Interviewer: Which surface does this minibinder cover on its target, a glutamyl-tRNA amidotransferase sequence from the Patescibacteria group?

Designer: A mostly helical face and an adjoining loop, where lysines and an arginine lie among methionines and other greasy side chains. The structures and outcomes here are all computed predictions, not measurements.

Interviewer: The target sequence is: MSIVNQVTDDMKAAMKAQEAAKLSTIRMLKTALKNRQIELMHELTDDEALAVIRTQIKQLKDSLDSFMSAGRNDLAEPLHAEIATLEAYLPAQMDDATLAAKVKEALAEAGLTAKADMGRAMGVAMKAVAGLADGGRVKKAVESALV

The starting binder, which meets it mainly through helices 3 and 4, is: ERWRARLARIVEELRELLRAAPGDPEELEARFEEVAELIRRGAPPKEIGQGWFTDFDFIFDKLFDRLSPEDLARLEAIDERFDREILREIRRER

In silico complex, binder last:
């Protein structure tokens, strides 16, 4: 079953279960998917649908960070559930331990140890994780591994 | 064109469902009239699709807590039929 079809089925399930917050999140995603299909002038492949989902997650994470920085934890709190709902569509993400190990291994192999190497380290680390961890998580892992 | 006639019939099916719904139909009527006008004047399928996605989302949001689960499923089925038709025509214009 395609990701687009899975999103539609999940929306129908949320309607039947009367899960209003989850439904609102999934409807937002479905609208973004439909708009992307119009822009590309064809039905989305799974890779194209995943790109839309990642964009939506990034926008929610940016909003989450903004609300938290402004001291608005009340507005930030519901975004965690929205992000989790969308992240369920992504392929299995690398856990923190595996991420740290992969980054450390990649930096050691490239001989990168200093904070001055940050730019090169980010490039090497992003390549090593192969899209299974977002850039913010990779950045934290690189910062932790560099001296 | 036959696909435009099919879309017009789908819009009318939505209009009939809305007339049966509780609440003020005037606001909802104004929303889908924009899409109906795009169809009547022969707008490109891409423009019709963008109008429908926006207007349908507004209509769904207004009706979610006023319709039975069965009527919400009918509303979603109307959207799926419209989406399928319009995406097919968008592809043909490529």

How does a candidate with Gln50Phe in helix 3 and Leu87Met in helix 4 fare?

Designer: The calculation favors it, making it the baseline. Gln50 touches only target Ile38, whereas the phenylalanine also covers Asn35 and Glu39. Met87 keeps leucine's contact with target Gln37 and reaches His42. Broader packing probably helps, though either mutation could be responsible.

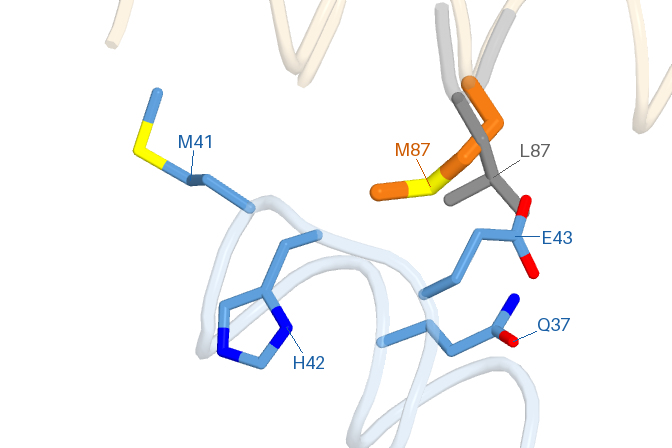
Leu87Met near target Gln37 and His42, with the old side chain gray, the new one orange and target residues blue. In every panel, a dashed line is a polar contact in that particular model; a bond that most other predictions lack is treated as absent in the text.

Interviewer: What about Asp55Asn in helix 3 with Glu76His in helix 4?

Designer: That pair is disfavored. Glu76 normally rests against target Met11 and forms a salt bridge with Lys30, while Asp55 has no steady partner. Both mutations remove a negative charge facing a lysine-rich target, but without a reliable pose the cause stays uncertain.

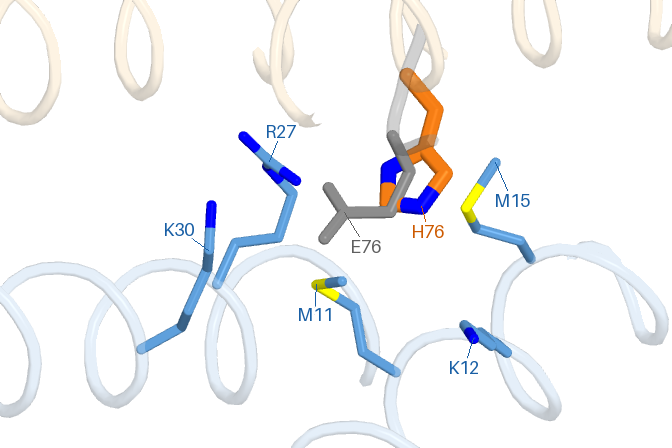
Glu76His with target Met11, Lys12 and Lys30.

Interviewer: And Phe53Trp in helix 3, with Leu72Glu and Asp79Gln in helix 4?

Designer: Strongly disfavored, with no dependable binding arrangement predicted. In the baseline, Phe53 lies against target Lys34 and Ile38, Leu72 grazes Met15, and Asp79 pairs with Lys30. Extra bulk, a charge beside methionine or a lost salt bridge could each contribute.

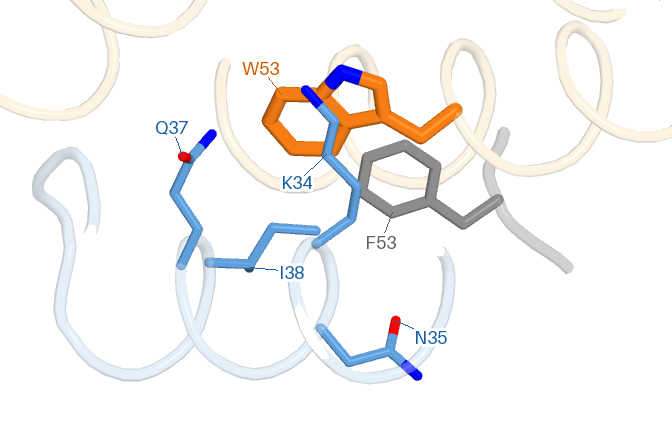
Phe53Trp with target Lys34 and Ile38.

Interviewer: How do Phe60Val and Asp61Asn, both in helix 3, compare?

Designer: The calculation has no preference, so the baseline stays. Valine keeps phenylalanine's contact with target Arg27 but loses Met15. Asn61 just brushes Arg27, where aspartate has no stable contact. The ring at 60 seems dispensable in this combination.

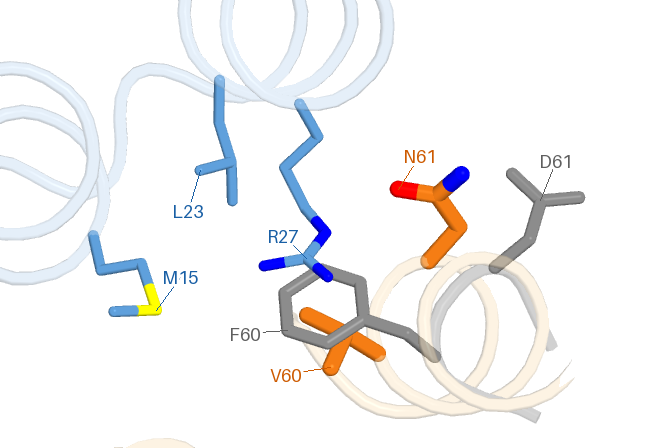
Phe60Val and Asp61Asn with target Met15, Leu23 and Arg27.

Interviewer: Suppose Phe53Val accompanies Leu72Phe.

Designer: The calculation strongly favors this candidate, and both mutations carry forward. Where Leu72 only skims target Met15, phenylalanine settles against Met15 and Leu23, a good chemical match for a ring. Val53 keeps target Lys34 but gives up Ile38, which binder Met87 now reaches. Better coverage of the greasy patch is plausible, but the smaller residue at 53 may matter too.

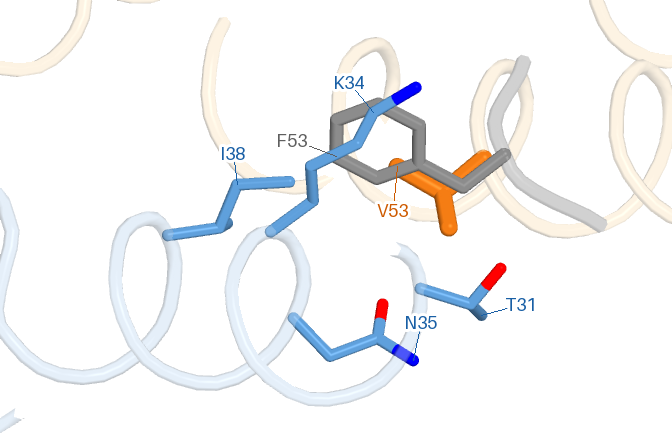
Phe53Val with target Lys34 and Ile38.

Interviewer: What comes of Lys46Arg in helix 3 with Glu76Asp?

Designer: It is neither favored nor disfavored. Arginine retains lysine's packing on target Ile38 and Met41 and adds a hydrogen bond to the Ile38 backbone. Asp76 trades contact with target Met11 for salt bridges to Lys12 and Lys30. These polar additions bring no net gain, and neither mutation is kept.

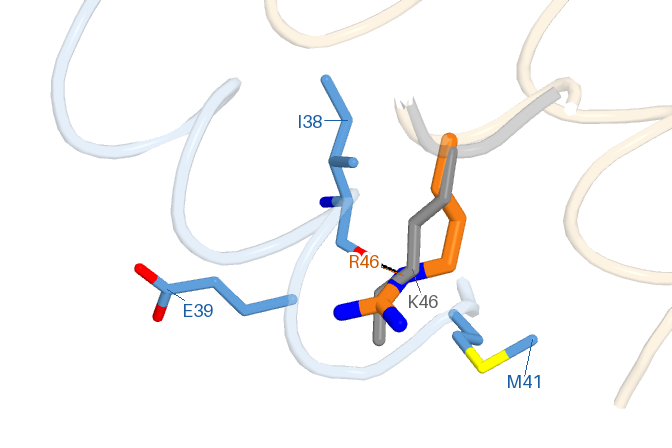
Lys46Arg with target Ile38 and Met41.

Interviewer: And Phe72Trp, Glu80Asp and Glu93Asp, along helix 4?

Designer: Level with the baseline, which stands. Tryptophan still covers target Met15 but exchanges Leu23 for Met11. Asp80 keeps the salt bridge to target Lys12 and adds Lys30, while either acid at 93 hardly reaches Met41. The patch apparently accepts either aromatic residue.

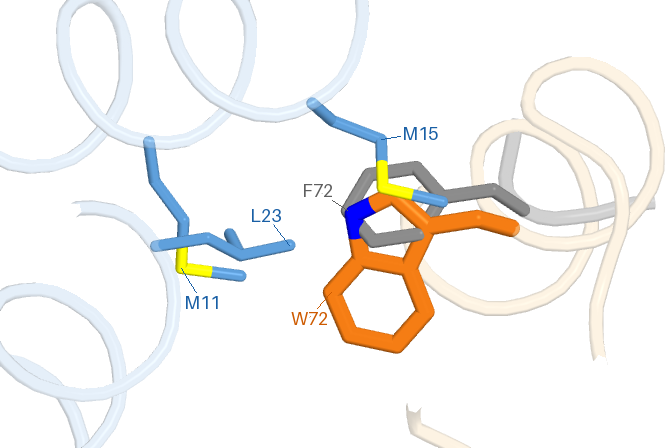
Phe72Trp with target Met11, Met15 and Leu23.

Interviewer: What if Asp61Asn comes with Ala73Phe and Asp83Phe in helix 4?

Designer: That candidate is favored and becomes the baseline. Positions 61 and 73 gain steady partners: Asn61 hydrogen-bonds to target Arg27, and Phe73 lies against Lys12 and Lys16. Phe83 replaces a salt bridge to target Lys34 with packing on Lys34, Gln37 and Ile38. Lysine's long hydrocarbon stem can support a ring, which may offset the loss of that bridge and of binder Glu80's. No single mutation can take the credit.

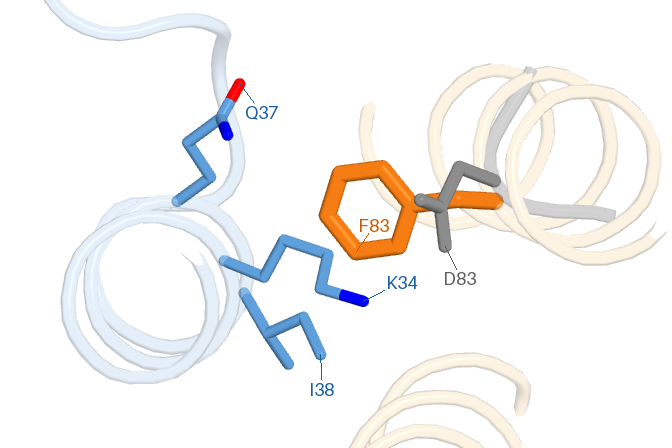
Asp83Phe with target Lys34, Gln37 and Ile38.

Interviewer: How about Asp57Ala in helix 3, Ile90Leu in helix 4 and Arg94Gln at the tail?

Designer: The calculation leans neither way, so none is retained. Alanine forfeits a salt bridge to target Arg27 and a hydrogen bond to Thr31. Leucine covers target Ile38 and Met41 as isoleucine does. Gln94 keeps arginine's packing on target Met41 and adds hydrogen bonds to the Leu40 and Met41 backbone. Gains may cancel losses, or these bonds may matter little.

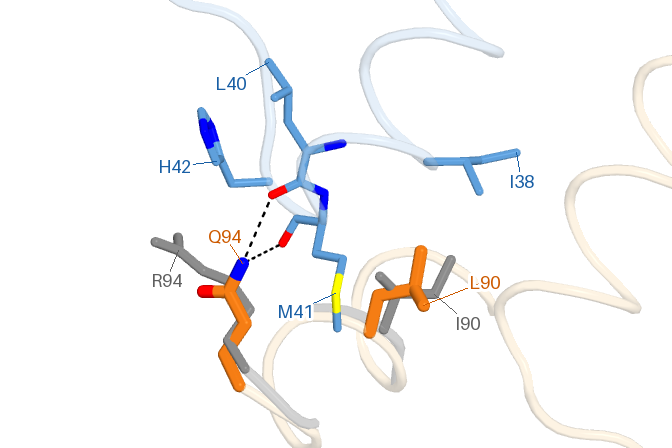
Arg94Gln and Ile90Leu with target Ile38, Leu40 and Met41.

Interviewer: And Arg94Gln with the loop mutation Ala21Arg?

Designer: Again no more favored than the baseline. Position 21 has no lasting target contact with either side chain. Gln94 adds a hydrogen bond to the target Met41 backbone, apparently worth little, perhaps because a chain end is mobile and exposed to water.

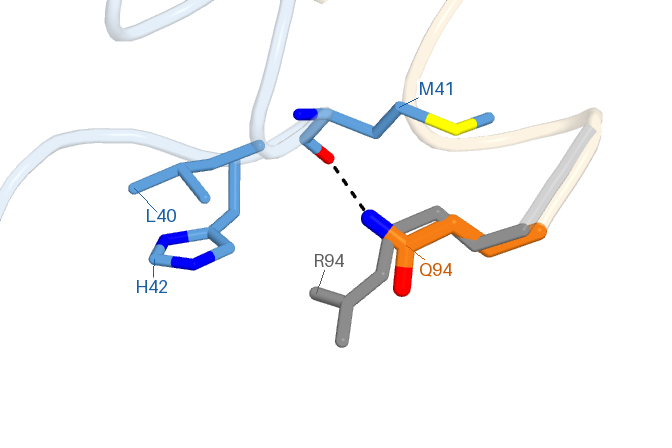
Arg94Gln with target Leu40, Met41 and His42.

Interviewer: What does Phe64Val in helix 3 do alongside Arg91Ala in helix 4?

Designer: The result is essentially unchanged, and the baseline holds. Phe64 spans target Ala20, Leu23, Ser24 and Arg27, while valine scarcely reaches Leu23. Ala91 loses arginine's packing on target His42 and only brushes Met41. The contacts don't explain why so much loss is tolerated.

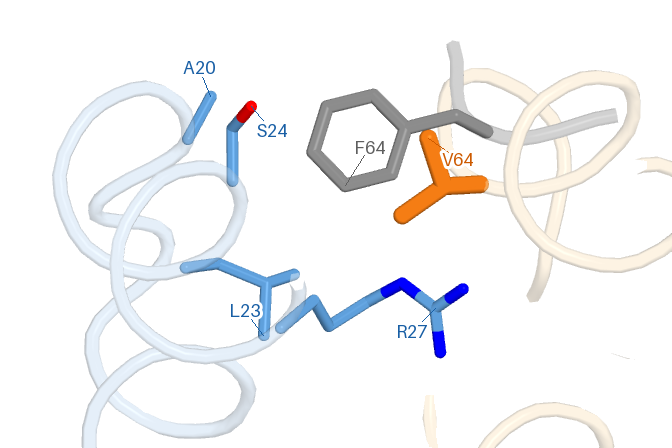
Phe64Val with target Ala20, Leu23, Ser24 and Arg27.

Interviewer: What about Ser68Ala and Pro69Leu, where a loop enters helix 4?

Designer: The calculation heavily disfavors them and finds no trustworthy pose. In the baseline, Ser68 grazes target Met15 and Pro69 rests on it. Serine and proline often help start a helix, so replacing them may disturb the turn that positions the binder's nearby rings.

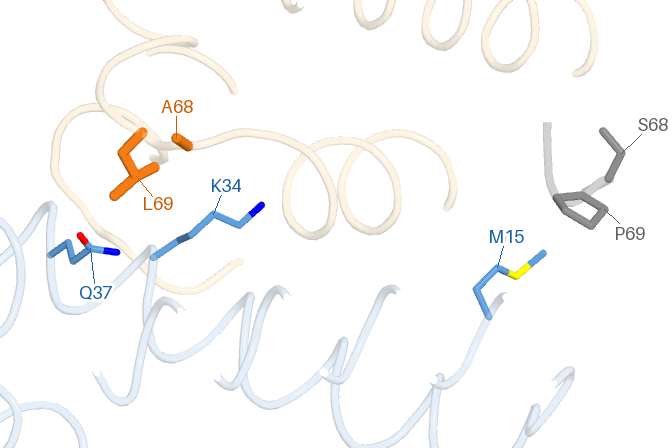
Pro69Leu and Ser68Ala, overlaid on the earlier design's pose, with target Met15.

Interviewer: And Phe50Leu, Phe60Arg and Glu76Gln?

Designer: This combination is disfavored. Leu50 keeps target Ile38 but loses Asn35 and Glu39. Arg60 still packs on target Arg27, yet brings positive charge close to it and Lys34, and binder Asp57 loses its salt bridge. Gln76 keeps target Met11 without pairing with Lys30. Repulsion and thinner packing are both plausible causes.

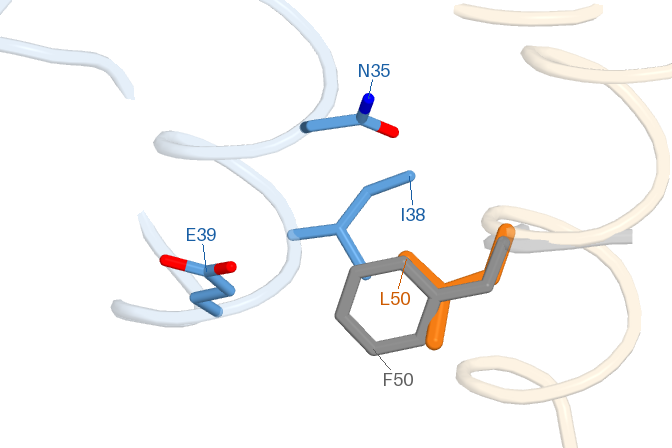
Phe50Leu with target Asn35, Ile38 and Glu39.

Interviewer: How does Glu76His fare with Arg9Ala in helix 1 and Asp24Gly in a loop?

Designer: It draws even with the baseline and is not adopted. Positions 9 and 24 make no steady target contact before or after. Histidine gives up the salt bridge to target Lys30, keeps Met11 and adds packing on Lys12. So this baseline appears not to need an acid at 76.

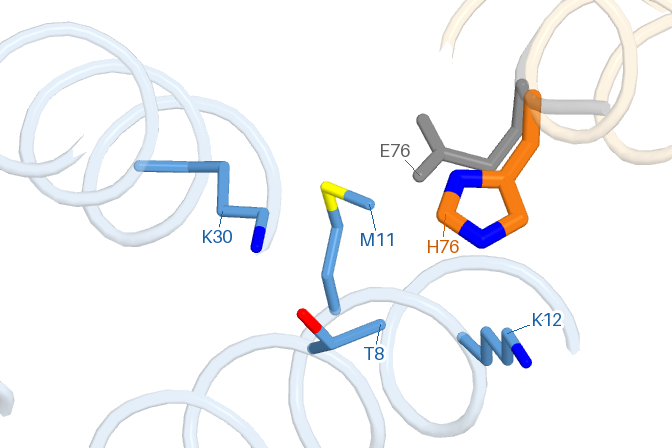
Glu76His with target Met11, Lys12 and Lys30.

Interviewer: What if Glu76His is paired with Asp57Ala?

Designer: Neither version is favored, so the baseline remains. The salt bridges to target Arg27 and Lys30 both go, and Ala57 only skims Thr31. His76 again lies on target Met11 and Lys12, while binder Val53 and Phe56 pick up packing. The earlier setback with histidine may therefore reflect Asp55Asn or that baseline's sparser packing.

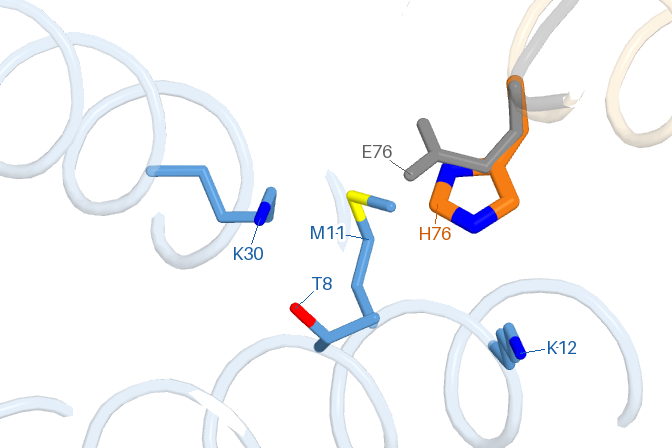
Glu76His beside target Thr8, Met11, Lys12 and Lys30.

Interviewer: And Leu67Phe, in the loop before helix 4, with Glu76Val?

Designer: These are sharply disfavored, leaving no credible pose. In the baseline, Leu67 lightly touches target Met15, and Glu76 meets Met11 and Lys30. Since histidine is tolerated, charge loss alone seems an unlikely cause. A ring might crowd the loop, or branched valine might suit the helix poorly.

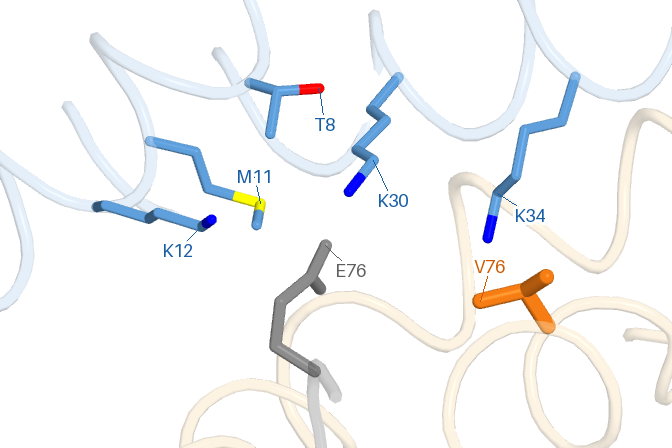
Glu76Val, overlaid on the earlier design's pose, with target Met11 and Lys30.

Interviewer: Which design comes out best overall?

Designer: The one carrying Gln50Phe, Phe53Val, Asp61Asn, Leu72Phe, Ala73Phe, Asp83Phe and Leu87Met. The calculation strongly favors it over the start and gives it a confident interface. Its sequence is: ERWRARLARIVEELRELLRAAPGDPEELEARFEEVAELIRRGAPPKEIGFGWVTDFDFIFNKLFDRLSPEDFFRLEAIDERFFREIMREIRRER

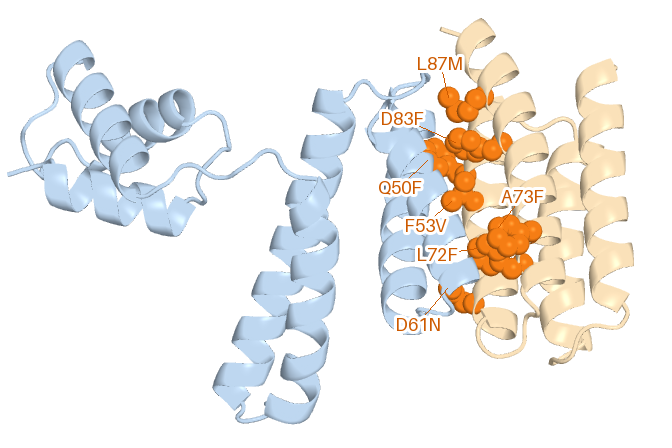
The final complex, with the target pale blue, the binder pale orange and side chains that differ from the start as orange spheres.

Interviewer: What does this target want from a binder?

Designer: The predictions favor broad hydrophobic coverage, though the evidence comes from grouped mutations. Around target Met11, Met15 and Leu23, they favor an aromatic residue at binder position 72, with phenylalanine at 73 along the Lys12 and Lys16 stems. Around target Ile38, they favor phenylalanines at 50 and 83 and methionine at 87, with a smaller valine at 53 and isoleucine or leucine at 90. Binder Asn61 offers target Arg27 a hydrogen bond, and Asp79 pairs with Lys34, while the salt bridges from 57 and 76 appear negotiable.

The predictions counsel against positive charge at 60, charge at 72 and changes to the turn at 67 to 69, although each appears only alongside other mutations. Extra hydrogen bonds at the rim bring no predicted advantage.